User: Which surface of this four helix bundle protein from Polyangium does the nanobody cover?

Target: MAGDAAGVAEQIERKDSDLARQLRRAMHSVALNTAEGAGNVAGHKRQRYQSALGSACEVLACIQVAQAMRYIGGVDARVLERMDHVIATLGRLVYRRTS

Starting nanobody: QVQLVESGGGLVQAGDSLRLSCAASGRLFRIYKMGWFRQAPGKERERVASIRVLTGRTDYADSVKGRFTISRDNAKRTLYLQMNTLKPEDTAVYYCAAQLYSGAIYWGQGTQVTVSS

Predicted structure:
Amino acid sequence: MAGDAAGVAEQIERKDSDLARQLRRAMHSVALNTAEGAGNVAGHKRQRYQSALGSACEVLACIQVAQAMRYIGGVDARVLERMDHVIATLGRLVYRRTS
Amino acid sequence: QVQLVESGGGLVQAGDSLRLSCAASGRLFRIYKMGWFRQAPGKERERVASIRVLTGRTDYADSVKGRFTISRDNAKRTLYLQMNTLKPEDTAVYYCAAQLYSGAIYWGQGTQVTVSS
């Protein structure tokens, strides 16, 4: 996830450095909270995944803004697929208790 | 919260084309994929076509490949289904659906498509 964000953030930075910074911060937060959720953190696993999902939604919003503003024109489809997969996985982990 | 409103259905003759629209509103950035489903009288609802919102990847039921095209206009937040070379077998109520990253699915109310000989 973090390596994927670096390429997208580089494309954005020339046009809007604040958006690029926000994207990078959000991607780092996804990585850190996902790692803590996967690690042996008793009693806090779901909270960490919820935080990771919130940051992942921010990543998505930043990318959507960048697309709408036309800051990015050629994001590698494989990068987008990995982001899509990570976000979907976090969503399933957070909402696993469905009836 | 996602709301979906379909339009563009109607009565057409076999061989005609028709374009369905689905206007989406609400928290759209959480949508993983959108799609069209259809249900003919006495039959189960079936997937017609889907599109992954972030990547643009599409998938089609075999029965519509080459005739139907799913697309999305990001600026207008609208999902489309272009239906070419319509057959009587395509007669059904067509539903727009959105699946969130959480797995939750939201449905539109449906629009009737009738293809006469």

Model: It covers a helical face where the target's nonpolar Cys57, Leu60, Leu80 and Ile87 lie beside its acidic Glu81 and Asp84. Numbering runs sequentially along each chain, not by an antibody scheme. All structures and binding outcomes here are computed, not measured. Each mutant is compared with the incumbent, the best design so far.

User: If we introduce F29Q, R52T, T55H and Y101V, should we expect improvement?

Model: No, expect a decline. The binder loses Arg52, which pairs with target Glu81 and Asp84, and the rings of Phe29 and Tyr101, which cover target Leu60. No reliable pose emerges, and the blame cannot be assigned to any one change.

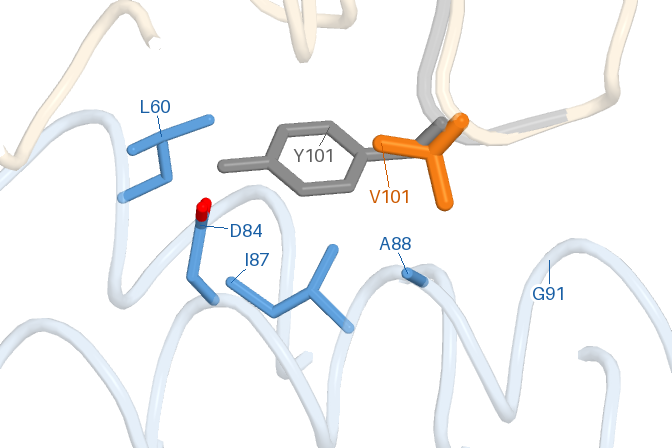
Y101V laid onto the incumbent's pose near target Leu60, Asp84 and Ile87, with the old side chain gray, the new orange and the target's residues blue. Throughout, dashed lines are the polar contacts of just the one model drawn; only those that persist from model to model count as bonds in the text.

User: Does combining Y32L, R52K, R57Q and S102E impair binding?

Model: Yes, predicted binding is impaired. The binder's CDR2 arginines, Arg52 and Arg57, both form salt bridges with target Glu81. Shorter lysine and neutral glutamine may serve that acid poorly, though the mutant's placement is uncertain and the other changes could contribute.

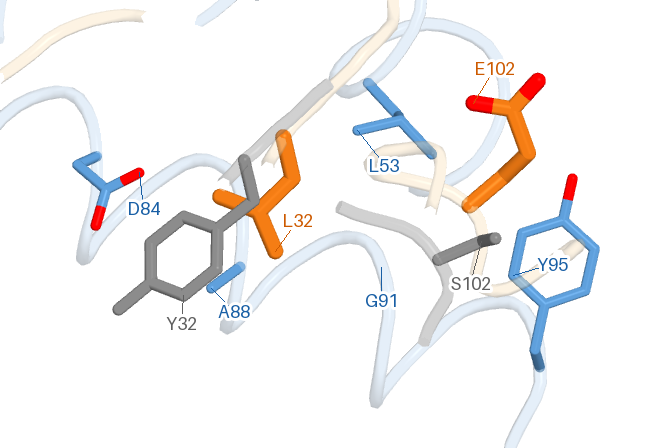
S102E and Y32L with target Asp84, Ala88 and Tyr95.

User: Predict the consequence of R30G, Y32F, Y101N and S102G for target engagement.

Model: Probably weaker engagement. The binder gives up the Tyr101 ring lying against target Leu60, Ile87 and Ala88, and the glycines may loosen CDR1 and CDR3. Without a dependable structure, these remain inferences.

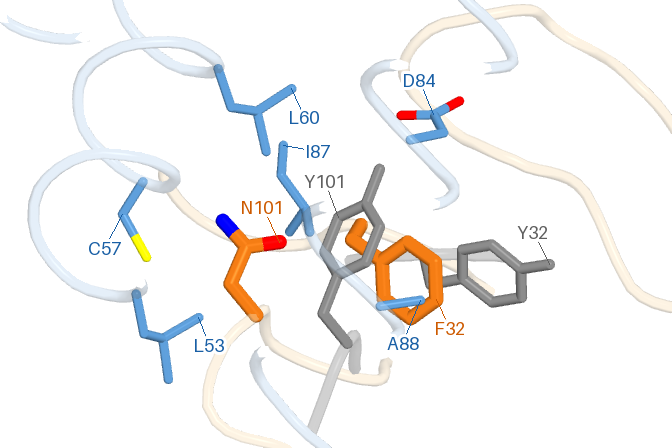
Y101N and Y32F with target Leu60, Asp84 and Ile87.

User: Would the nanobody bind better or worse after S102R?

Model: Worse, the prediction says. Ser102 in CDR3 rests against target Tyr95. A long, charged arginine may be hard to accommodate there, but its position is unresolved.

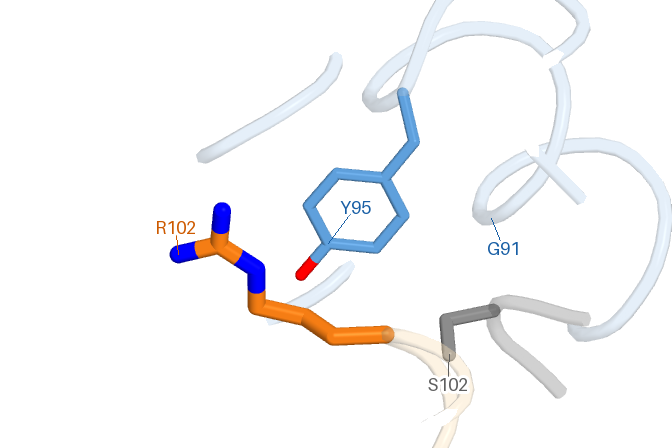
S102R beside target Gly91 and Tyr95.

User: Sort the mutant with R52H, T55Y, R57Q and Y101T: stronger binder, weaker binder or no change?

Model: A much weaker binder is predicted, with no settled pose. Removing both CDR2 arginines along with the binder's Tyr101 plausibly costs charge pairing and nonpolar packing at once.

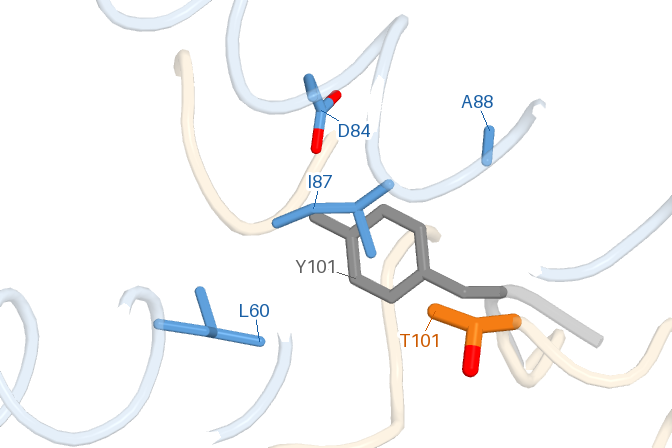
Y101T laid onto the incumbent's pose among target Leu60, Asp84, Ile87 and Ala88.

User: Should we expect T55A to improve the binder?

Model: No, expect no meaningful difference. Thr55 in CDR2 touches target Leu80, Glu81 and Asp84. Alanine keeps only the Glu81 contact, while binder Tyr32 picks up target Ala88. Threonine's extra atoms seem dispensable, but with no gain the incumbent stays.

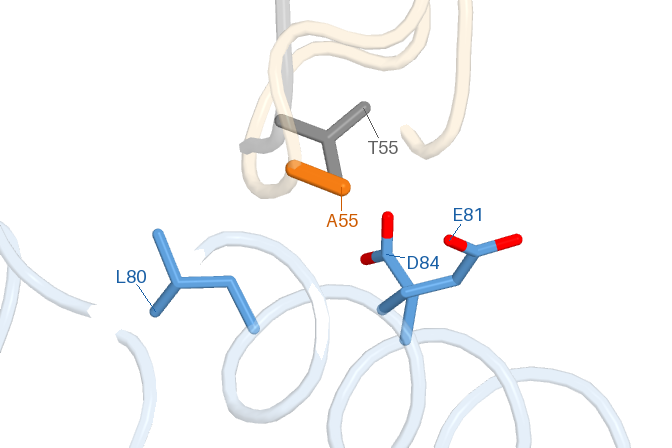
T55A beside target Leu80, Glu81 and Asp84.

User: Does R57N impair binding?

Model: Yes, binding is expected to suffer. Asparagine is short and neutral, so it cannot reproduce binder Arg57's salt bridge to target Glu81. The mutant has no clear placement, but this single change suggests the bridge matters.

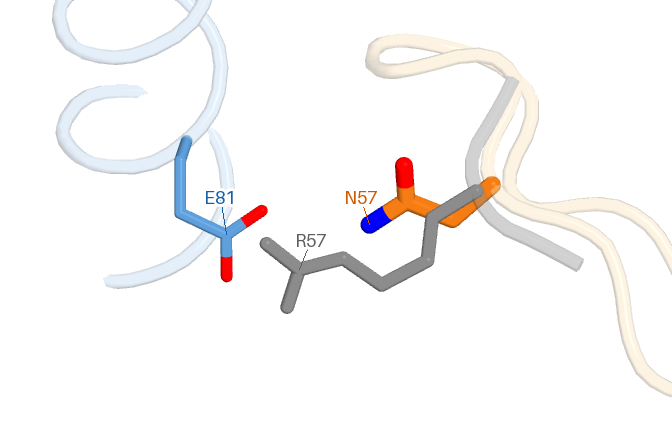
R57N beside target Glu81.

User: What does L54F do to target engagement?

Model: It is predicted to weaken it. Leu54 in CDR2 sits among target Leu60, Leu80 and Asp84. Phenylalanine is also nonpolar, so its larger, rigid shape is the likely problem, although no trustworthy pose confirms crowding.

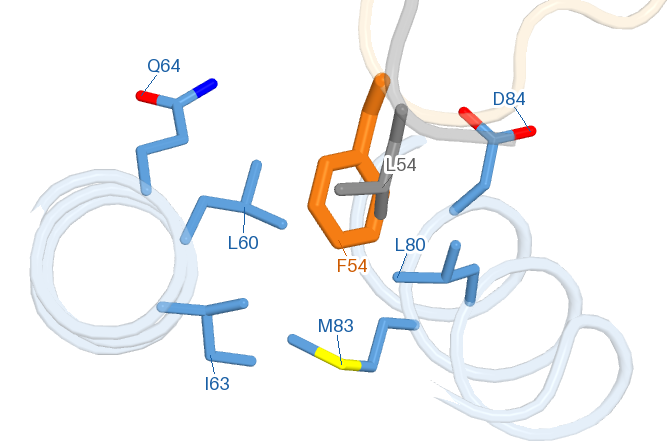
L54F among target Leu60, Ile63, Leu80 and Met83.

User: Is binding better or worse after Y101N alone?

Model: Far worse, as modelled, and the binding mode becomes uncertain. The binder's Tyr101 covers target Leu60, Ile87 and Ala88 while hydrogen bonding to Asp84. Asparagine can form hydrogen bonds, but probably lacks the reach and nonpolar surface for this job.

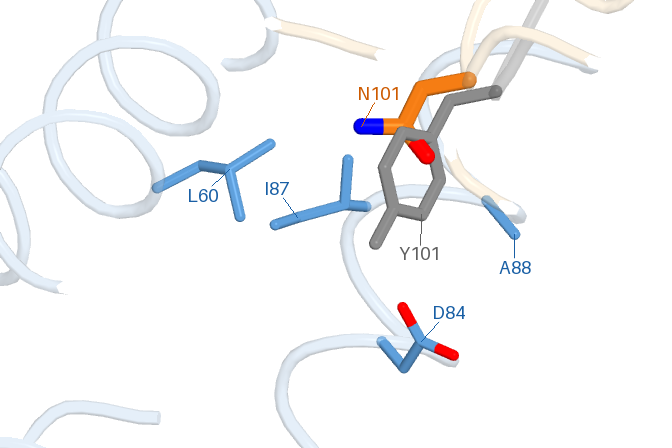
Y101N laid onto the incumbent's pose among target Leu60, Asp84, Ile87 and Ala88.

User: Where does Y101W fall: stronger, weaker or unchanged?

Model: Weaker, by prediction. Tryptophan keeps an aromatic surface but is bulkier and lacks the hydroxyl that tyrosine can offer target Asp84. Its contacts are unresolved, yet aromatic character alone appears insufficient.

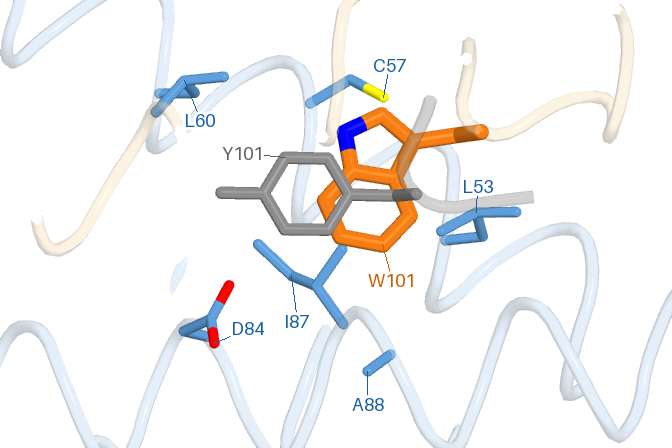
Y101W near target Leu60, Asp84 and Ile87.

User: If we introduce Y32N, R52K, L54R and T55H, should the binder improve?

Model: No, expect a steep decline. All the replaced binder residues touch target Asp84, and L54R also brings charge toward target Leu60 and Leu80. Either disturbance could matter, and no convincing complex is available to separate them.

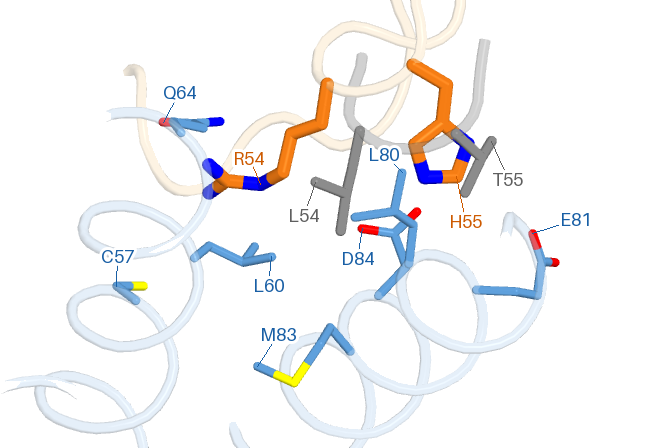
L54R and T55H near target Leu60, Leu80, Glu81 and Asp84.

User: Does S102Y impair binding?

Model: No, it improves predicted binding. Serine touches only target Tyr95, whereas tyrosine also reaches Leu53 and Gly91. Its ring may benefit from lying where glycine leaves the helix surface open. Binder Phe29 also gains a backbone hydrogen bond to target Gln64. This mutant becomes the incumbent.

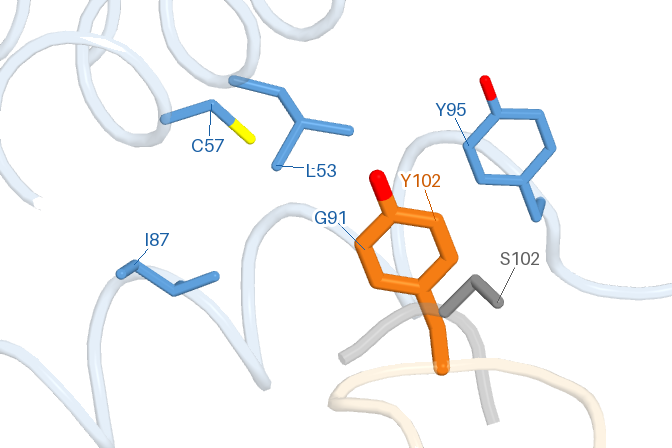
S102Y with target Leu53, Gly91 and Tyr95.

User: Predict the consequence of F29V, Y32S, Q99E and Y102S.

Model: Stronger engagement is expected. In CDR1, Val29 nestles against target Leu60 and Ala61, without the backbone bond to Gln64. Binder position 32 lets go of target Asp84, position 99 has no lasting contact before or after, and the restored Ser102 touches only target Tyr95. Binder Thr55 gains contact with target Asp84, but losses elsewhere include binder Arg52's bridge to target Glu81. The contacts do not explain the gain. All these changes carry forward in the new incumbent.

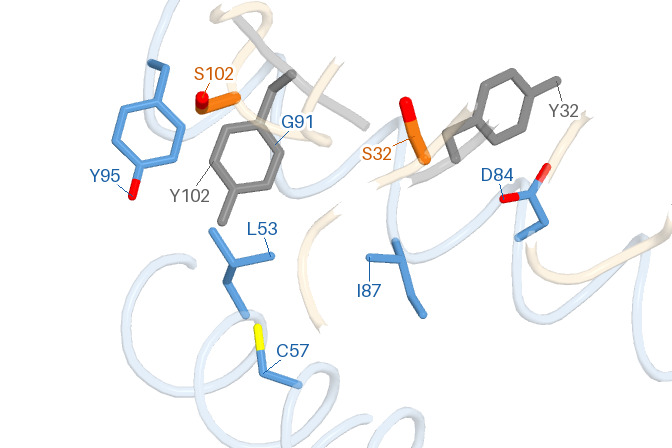
Y102S and Y32S with target Leu53, Asp84, Gly91 and Tyr95.

User: Would it bind better or worse after R30M?

Model: Far better, according to the prediction. Arg30 in CDR1 touches only target Cys57, while methionine spreads across Leu53, Cys57 and Leu60. A flexible, uncharged chain probably suits this nonpolar patch better. Neighbouring binder Val29 also gains contact with target Cys57 and a backbone hydrogen bond to Gln64. R30M joins the incumbent.

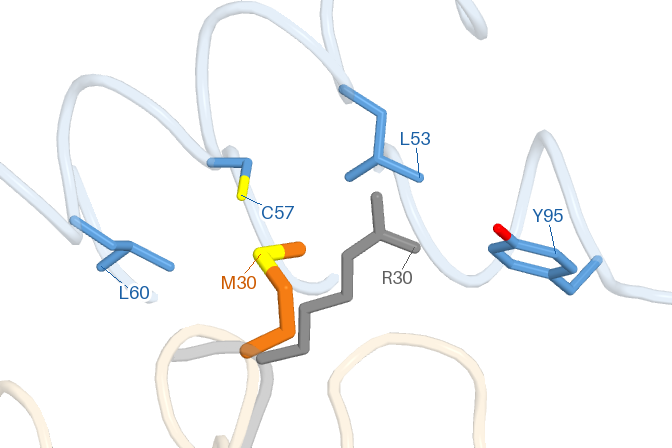
R30M with target Leu53, Cys57 and Leu60.

User: Sort V29L, S32R, T58I and L100D together: stronger, weaker or unchanged?

Model: A weaker binder is predicted. Binder Arg32 gains a salt bridge to target Asp84 but approaches the like-charged target Arg92. Binder Leu29 lacks the backbone bond to target Gln64, and binder Met30, Leu54 and Thr55 slip away from target Leu53, Leu80 and Asp84, respectively. Binder positions 58 and 100 make no lasting contact either way. The drawbacks seem to outweigh the new bridge.

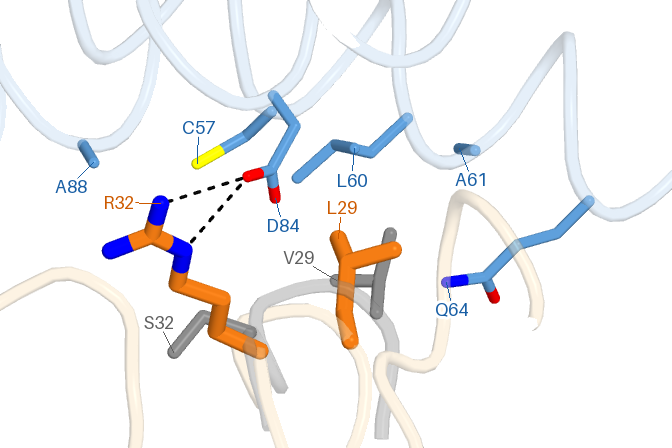
V29L and S32R with target Leu60, Gln64, Asp84 and Ala88.

User: Should we expect improvement from L54R alone?

Model: No, expect a large decline. The incumbent's Leu54 occupies a pocket lined by target Leu60, Ile63, Leu80 and Met83. Arginine yields no credible pose, probably because burying its bulk and charge is costly even with target Asp84 nearby.

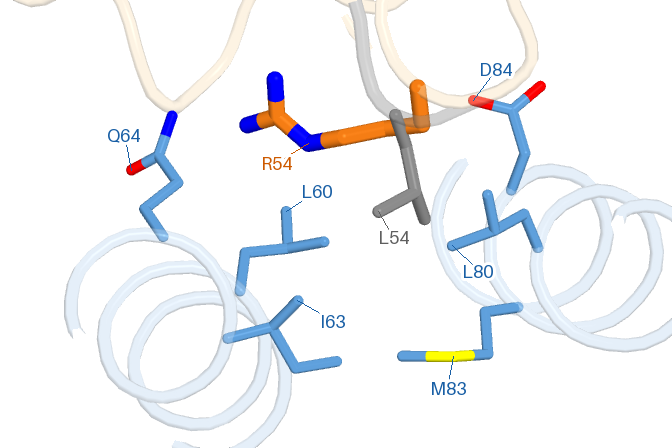
L54R among target Leu60, Ile63, Leu80, Met83 and Asp84.

User: Does V29L by itself impair binding?

Model: Yes, modelled binding is impaired. Like valine, leucine touches target Cys57, Leu60 and Ala61, but simple packing against Gln64 replaces the backbone hydrogen bond. Binder Met30 again loses target Leu53, suggesting that the longer side chain nudges CDR1 out of position.

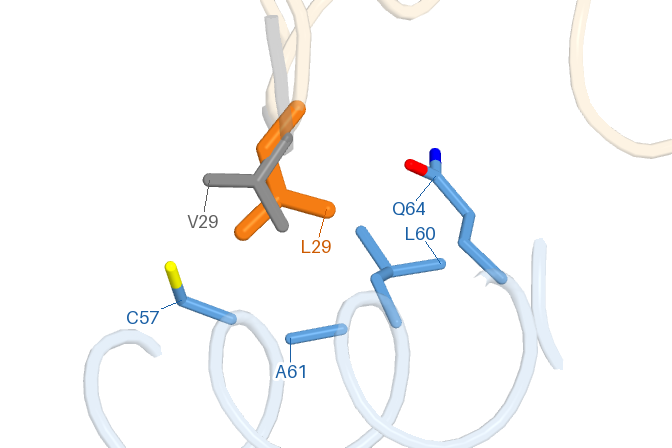
V29L with target Cys57, Leu60, Ala61 and Gln64.

User: Which design is best overall?

Model: The incumbent carrying F29V, R30M, Y32S and Q99E, which is predicted to bind far better than the start, with a confidently modelled interface.

Its sequence: QVQLVESGGGLVQAGDSLRLSCAASGRLVMISKMGWFRQAPGKERERVASIRVLTGRTDYADSVKGRFTISRDNAKRTLYLQMNTLKPEDTAVYYCAAELYSGAIYWGQGTQVTVSS

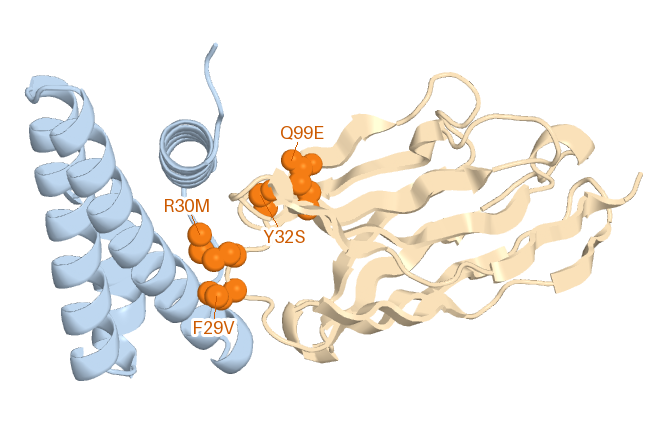
The whole final complex, with the target pale blue, the binder pale orange and side chains differing from the start as orange spheres.

User: What does this target want from a binder?

Model: The predictions favor closely fitted nonpolar side chains around target Leu60: the binder's compact Val29, flexible Met30 and pocket-filling Leu54. They favor binder Tyr101 for combining packing with a hydrogen bond to target Asp84. Binder Arg57 and Arg52 supply positive partners for target Glu81 and Asp84, though Arg52 is never changed alone.

Binder position 55 tolerates alanine. Position 102 accepts serine or tyrosine, with tyrosine ahead in the only direct comparison. The predictions argue against leucine at binder position 29, arginine at 30, 54 or 102, phenylalanine at 54, asparagine at 57, and asparagine or tryptophan at 101.